# A minibinder on the helix and strand surface of TsaE

The binder covers a patch of its target where a strand lies beside a helical region, offering exposed backbone, aromatic rings, a methionine and acidic side chains. The target is the tRNA threonylcarbamoyladenosine biosynthesis protein TsaE from Verrucomicrobiota, and the binder is a 70-residue miniprotein. Every structure and outcome here reflects a prediction of the interface, not a laboratory measurement.

Target sequence: MRGAVAEILRSGVASADVRDTLSIAEKFAGELSDGAFIALYGDLGAGKTAFVKGLAAGLGIAETVKSPSFNICAYYAAEPLSLVHVDAYRLGGAPDFENLMIDEFAPGPKVVCVEWPQAVEEAIPSDALRIRIECAGNGRVIRMD

Starting binder: QYSLELRKRIVRAYGEVRKAQGYNPVLPPDVMEKLYKSGDFEGMSDEEIEAAVRKFLEENKDDPELAANR

Modelled complex:
């Protein structure tokens, strides 16, 4: 994947607060294509859901994005790209992720974003966009591998 | 129980019916097991699967997971 925001994320970008995280993700969404798979790493409170809210805004989704939590998975319809948001924390492994059958309920053009991807590591595509949000002083650093 | 291909057809039908009703098309895992057990889907056409899904949803309209998925 190439693009100005993607290159900045590969170098690591500082985020001072939730507004920065939202803005970075919103701009990044403009560089995404159908089939993009985002594996989103970070501890509780690191800003993962804020990042997903930014992605949704950049995709033109007006709905309030919340962590899927107990529902595991949420679908947000948009054109040209819908968003599928998965919280894998409670999944027991790759078979549980595969049983979500995302392509069956969301067959059109989409971005898939998975929080807590380490729970379903074997289901993460090799070409996934691996984004890490890590604490850095009072702020965060957002980095893509 | 059901083959992967049949399960995919059932999940797709569920998603289409729910979208048409104005609900989120995601099939919750607990509901998925109830749906698979609700009938005998083996041998059904896509149209028959869709009808069976509609029947299932009507029979389970009070399930909190179905109501919360709006």
């Amino acid at each position: 994947m190439r693009g100005a925001v993607a290159e900045i994320l590969r170098s690591g970008v500082a985020s001072a607060d939730v507004r920065d995280t939202l803005s970075i993700a919103e701009k990044f969404a403009g560089e995404l294509s159908d089939g993009a798979f985002i594996a989103l790493y970070g501890d509780l409170g690191a800003g993962k859901t804020a990042f997903v809210k930014g992605l949704a805004a950049g995709l033109g989704i007006a709905e309030t994005v919340k962590s899927p939590s107990f529902n595991i998975c949420a679908y947000y319809a948009a054109e040209p790209l819908s968003l599928v948001h998965v919280d894998a924390y409670r999944l027991g492994g790759a078979p549980d992720f595969e049983n979500l059958m995302i392509d069956e309920f969301a067959p059109g053009p989409k971005v898939v974003c998975v929080e807590w991807p380490q729970a379903v590591e074997e289901a993460i595509p090799s070409d996934a966009l691996r984004i890490r949000i890590e604490c850095a002083g009072n702020g965060r650093v957002i980095r893509m591998d | 129980q059901y083959s992967l291909e049949l399960r995919k057809r059932i999940v797709r039908a569920y998603g289409e019916v729910r979208k048409a009703q104005g609900y989120n098309p995601v099939l919750p895992p607990d509901v998925m097991e109830k749906l698979y057990k609700s009938g005998d889907f083996e041998g059904m056409s896509d149209e028959e699967i869709e009808a069976a899904v509609r029947k299932f949803l009507e029979e389970n309209k009070d399930d909190p997971e179905l109501a919360a998925n709006r």

At the start, the binder's first helix rests Arg7 and Val11 against target Met101, and Lys8, Val11 and Arg12 against target Glu104, with which Arg12 forms a salt bridge. In the binder's following loop, Asn24 hydrogen-bonds to the backbone of target Tyr75, Pro25 meets target Tyr75 and Phe105, and Val26 meets target Cys73, Ala74 and Phe105.

Each trial makes several substitutions in the working design, the best binder so far, so its outcome belongs to the whole set.

## The first helix and the loop beside the target strand

Trial 1 combines Leu4Ile, Arg12Lys, Lys19His and Asn24Phe, and is predicted to be deleterious. The variant has no reliable placement on the target, so only the old contacts offer clues. Phenylalanine cannot make a side-chain hydrogen bond to the backbone of target Tyr75, and lysine, though still positive, may pair with target Glu104 less well than arginine.

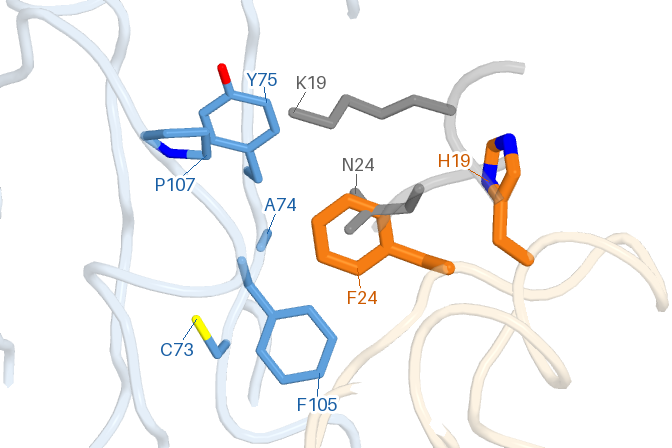
Binder substitutions Asn24Phe and Lys19His near target Tyr75, Phe105 and Pro107, with old side chains gray, new ones orange and target residues blue. Dashes in these pictures mark polar contacts in a single prediction; a bond that most other predictions lack is treated as absent in the text.

In trial 2, Gly15Val, Val26Ile, Asp40Phe and Lys61Glu together underperform in silico. Of these binder positions, only Val26 has steady target contacts beforehand. An extra carbon might crowd target Cys73, Ala74 and Phe105, but the new arrangement is uncertain, and the other changes could disturb the binder's own fold.

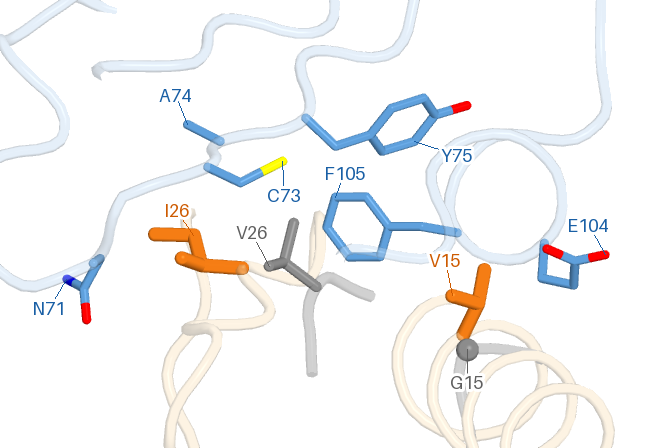
Val26Ile and Gly15Val with target Cys73, Ala74, Glu104 and Phe105.

Trial 3 brings Leu4Gln, Lys19Gln and Tyr36Arg, a set predicted to be deleterious. Binder Leu4 and Tyr36 only graze target Met101, while Lys19 brushes target Phe105 and Pro107. Such light contacts do not explain why the variant lacks a settled position.

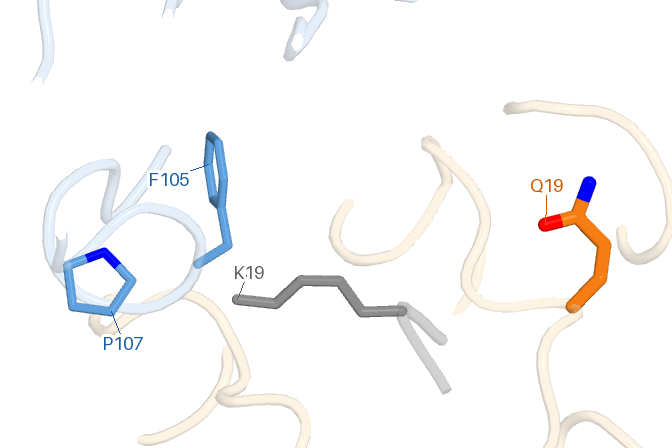
Lys19Gln, overlaid on the earlier pose, beside target Phe105 and Pro107.

With Val11Ala, Arg12Asn and Asn24Gln, trial 4 underperforms in silico. Its contacts cannot be assigned, but alanine offers target Met101 less nonpolar surface than valine, and neutral asparagine cannot keep the salt bridge to target Glu104. Either loss could matter.

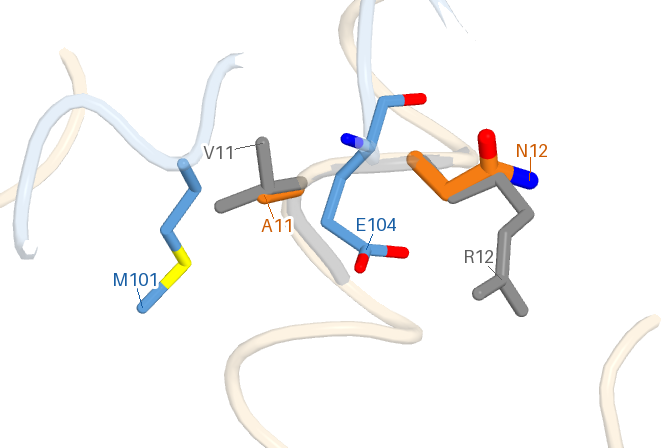
Val11Ala and Arg12Asn, overlaid on the earlier pose, with target Met101 and Glu104.

Leu4Ile, Lys19Ile and Asn24Lys make up trial 5, and the predicted effect is deleterious. No dependable complex emerges. Binder Asn24 has the only firm contact of the three, and a long, flexible lysine may be a poor replacement for its short amide at the target's backbone.

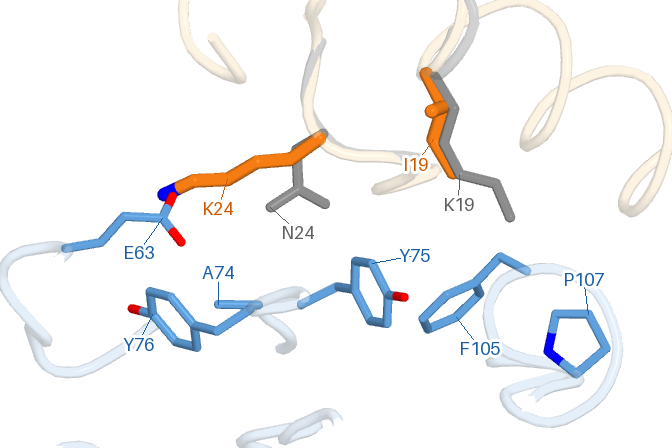
Asn24Lys and Lys19Ile, overlaid on the earlier pose, near target Glu63, Tyr75, Phe105 and Pro107.

Trial 6, with Val11Ile, Arg12Thr, Val26Leu and Tyr36Phe, underperforms in silico. Both interface valines grow while staying hydrophobic, and the salt-bridge partner of target Glu104 disappears. With the placement unresolved, crowding and lost charge are both plausible causes.

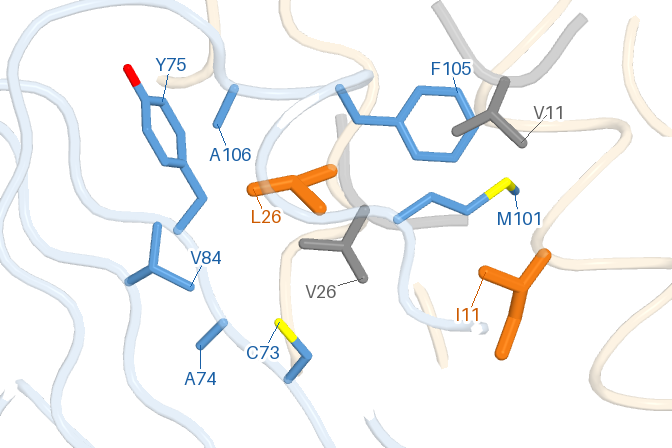
Val26Leu and Val11Ile among target Cys73, Tyr75, Met101 and Phe105.

Trial 7 introduces Arg12Thr, Asn24Asp and Met32Ala, which are predicted to be deleterious. Binder Met32 only skims target Asn99, but the other substitutions remove a positive charge and add a negative one. That may suit this acidic surface poorly, though there is no trustworthy structure to show it.

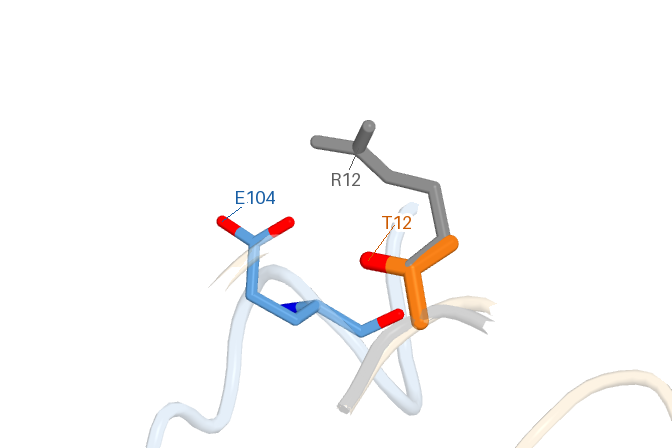
Arg12Thr, overlaid on the earlier pose, opposite target Glu104.

The trial 8 variant, carrying Val11Thr, Lys19Leu, Val26Leu and Tyr36Asn, underperforms in silico. Where it sits is unclear. Threonine keeps valine's shape but would bring a hydroxyl to nonpolar target Met101, and leucine may fit less neatly than valine by target Cys73 and Phe105.

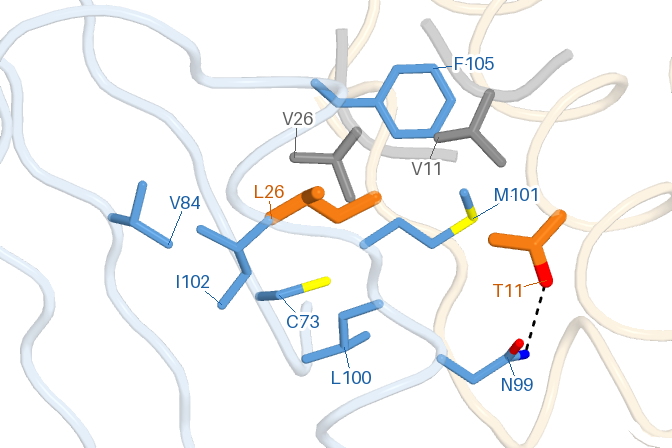
Val26Leu and Val11Thr with target Cys73, Leu100, Met101 and Phe105.

For trial 9, Arg7Lys, Arg12Pro, Asn24Ser and Pro25Leu are predicted to be deleterious. All four replace contacting residues, and no defined interface results. Proline tends to break a helix, while removing binder Pro25 may loosen the loop over target Tyr75 and Phe105. The starting sequence remains the working design.

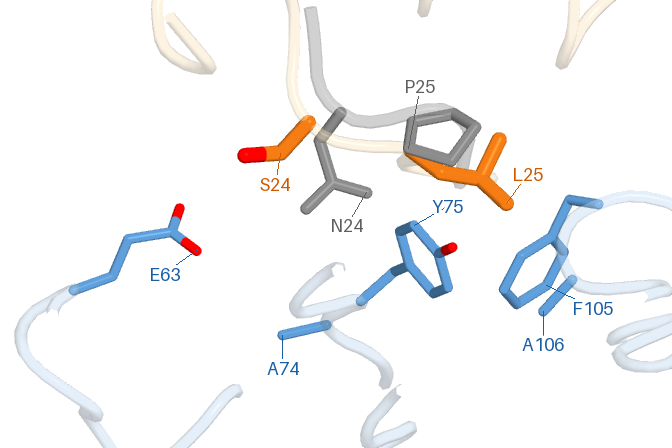
Pro25Leu and Asn24Ser, overlaid on the earlier pose, near target Glu63, Tyr75 and Phe105.

## Around target Asn99, Met101 and Cys73

Trial 10 combines Leu4Arg, Pro28Tyr, Met32Glu and Ala68Asp, and is predicted to be beneficial. Where leucine only grazed target Met101, binder Arg4 lies against it and hydrogen-bonds to target Asn99 and the backbone of target Glu98. Arginine appears to suit this spot because its stem supplies nonpolar contact while its tip donates hydrogen bonds.

Binder Tyr28, replacing a proline with no steady contact, meets target Asn71 and hydrogen-bonds to the backbone of target Cys73. Binder Glu32 and Asp68 make no lasting contact, so Arg4 and Tyr28 are the likelier contributors, though neither is tested alone. Elsewhere in the binder, Arg7 gains a hydrogen bond to the backbone of target Asn99, Lys8 reaches target Met101, and Val26 leaves target Ala74. All four substitutions enter the working design.

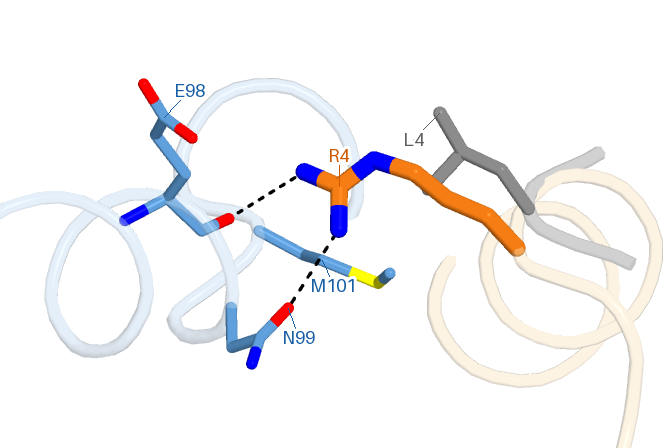
Leu4Arg with target Glu98, Asn99 and Met101.

In trial 11, Arg7Ser, Val26Leu and Arg70His underperform badly in silico. The binder can no longer be placed reliably. Serine is probably too short to span target Met101 and the Asn99 backbone as arginine does, and leucine again alters the shape facing target Cys73 and Phe105.

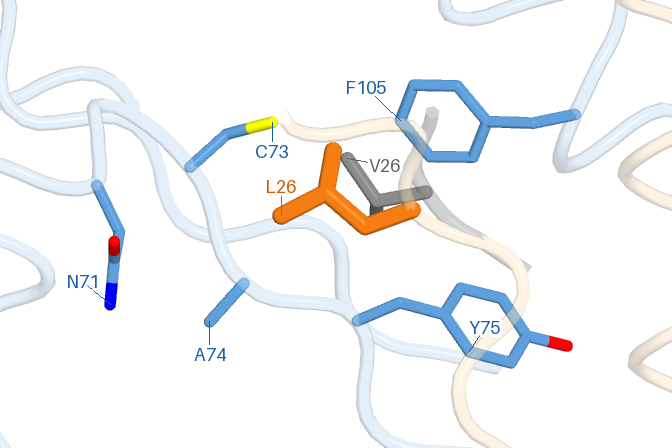
Val26Leu, overlaid on the earlier pose, beside target Cys73, Tyr75 and Phe105.

Trial 12 makes Arg4Lys, Lys19Ser, Val26Lys and Tyr28His, predicted to be strongly deleterious. The new contacts are unknown. In the working design, binder Lys19 hydrogen-bonds to target Tyr75 and binder Tyr28 to the target's Cys73 backbone, and shorter replacements may not reach. Lysine at position 26 would also put a charge against target Phe105.

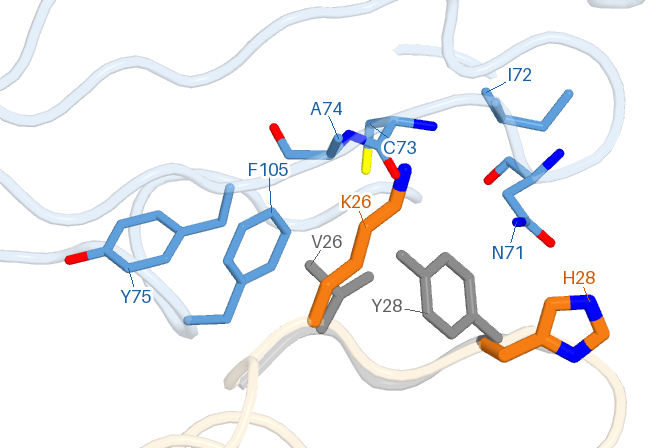
Tyr28His and Val26Lys, overlaid on the earlier pose, with target Asn71, Cys73 and Phe105.

With Arg4Lys, Lys8Met and Arg12Glu, trial 13 underperforms by a wide margin in silico. It has no clear binding mode. Target Glu104 would lose two positive neighbours and face a negative one, which suggests repulsion. Lysine also lacks the broad tip with which binder Arg4 engages target Glu98 and Asn99.

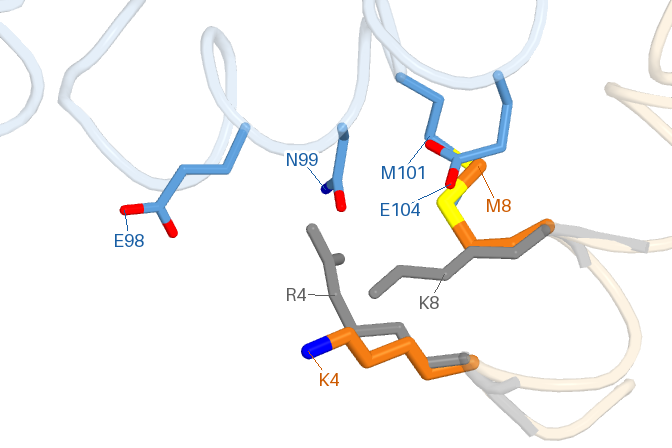
Arg4Lys and Lys8Met, overlaid on the earlier pose, with target Glu98, Asn99, Met101 and Glu104.

Arg4Gln, Arg7Leu, Lys8Arg and Tyr28Arg form trial 14, and the predicted effect is severely deleterious. Three binder side chains that hydrogen-bond to target backbone are replaced, and the placement becomes doubtful. New arginines at positions 8 and 28 do not compensate, suggesting that a charge's location matters. The working design is still that of trial 10.

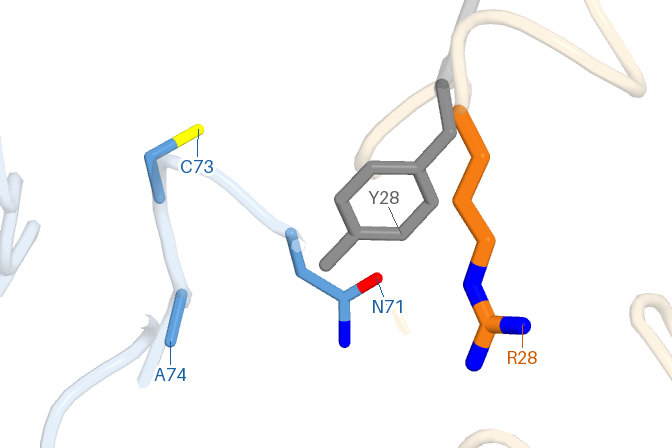
Tyr28Arg, overlaid on the earlier pose, beside target Asn71, Cys73 and Ala74.

## Around target Tyr75, Glu104 and Phe105

Trial 15, with Lys19Arg, Leu27Asn and Asp30Pro, greatly outperforms the working design in silico. In place of lysine's hydrogen bond to target Tyr75, binder Arg19 lies against that ring and target Pro107, and hydrogen-bonds to the backbone of target Phe105. Binder Asn27 meets target Asn71, where leucine had no steady partner. Binder Pro30 has no lasting contact but may stiffen the loop.

The binder also shifts. Its Val11 and Tyr14 now meet target Phe105, and its Asn24 meets target Glu63. It gives up the Arg7 bond to target Asn99, the Val11 contact with target Glu104 and the Pro25 contact with target Tyr75. The gain may owe as much to this resettling as to any one side chain. All three substitutions are carried forward.

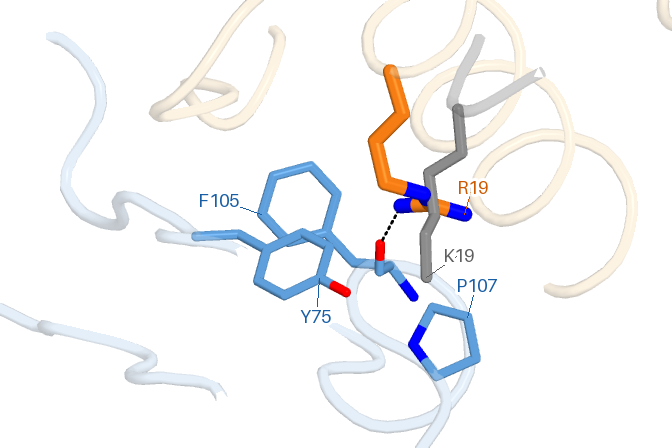
Lys19Arg with target Tyr75, Phe105 and Pro107.

Trial 16 introduces Arg4Met, Arg7Lys and Val26Trp, which are predicted to be strongly deleterious. The variant finds no convincing position. In the working design, Val26 pairs its backbone with that of target Tyr75 and nestles against that residue and target Phe105, so bulky tryptophan could pry the chains apart. Methionine cannot reproduce the side-chain hydrogen bonds of binder Arg4.

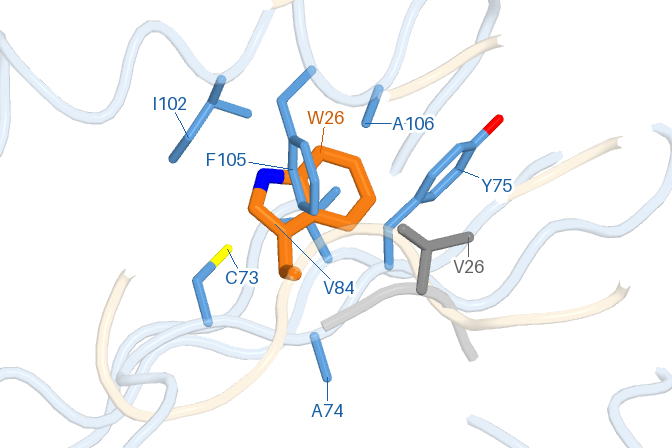
Val26Trp, overlaid on the earlier pose, among target Cys73, Tyr75, Val84 and Phe105.

In trial 17, Lys8Trp, Arg19Asp and Glu65Thr underperform sharply in silico. The resulting interface is undefined. Aspartate has neither arginine's reach nor its ability to donate a hydrogen bond to the backbone of target Phe105, and tryptophan may be too wide for the place binder Lys8 holds by target Met101 and Glu104.

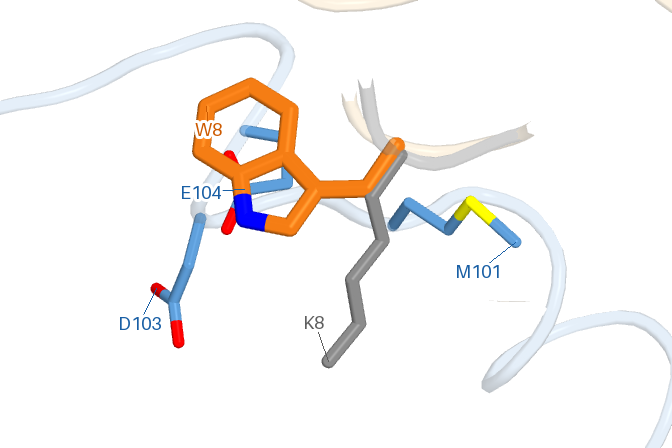
Lys8Trp, overlaid on the earlier pose, near target Met101, Asp103 and Glu104.

## The whole interface

The best design comes from trial 15. It carries Leu4Arg, Lys19Arg, Leu27Asn, Pro28Tyr, Asp30Pro, Met32Glu and Ala68Asp, far outperforms the start in silico, and has a confidently predicted interface.

Final binder: QYSRELRKRIVRAYGEVRRAQGYNPVNYPPVEEKLYKSGDFEGMSDEEIEAAVRKFLEENKDDPELADNR

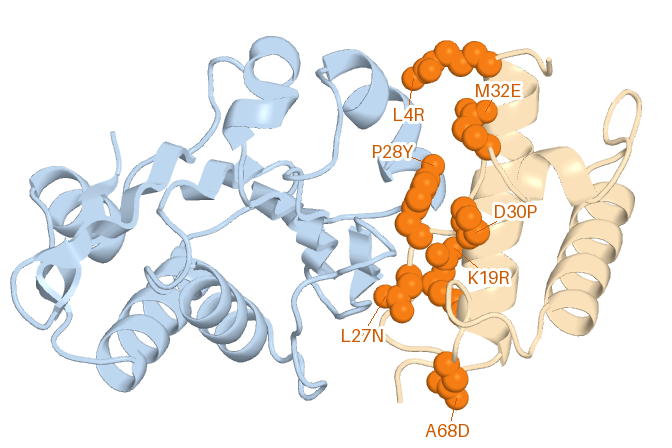
The final complex, with the target pale blue, the binder pale orange and side chains that differ from the start as orange spheres.

Along the binder's helix, the predictions favor long, positive side chains around a nonpolar centre. Arg4 hydrogen-bonds to target Glu98 and Asn99, Arg7 and Lys8 cover target Met101, Arg12 pairs with target Glu104, and Arg19 spans target Tyr75, Phe105 and Pro107. Between them, binder Val11 and Tyr14 lie against target Phe105.

In the binder's loop, they favor residues that follow the target strand closely. Asn24 offers a short amide to target Glu63 and the target's Ala77 backbone, Pro25 rests on target Tyr76, and Asn27 on target Asn71. Compact Val26 and aromatic Tyr28 pair their backbones with target Tyr75 and Cys73 respectively, and Tyr28 also reaches across to target Asn99, Leu100 and Phe105.

The predictions disfavor sets that enlarge binder Val26, replace Val11 or Asn24, exchange the helix's contacting arginines even for lysine, or put acids at positions 12, 19 or 24. Because no substitution is tested alone, these preferences are inferences from combinations.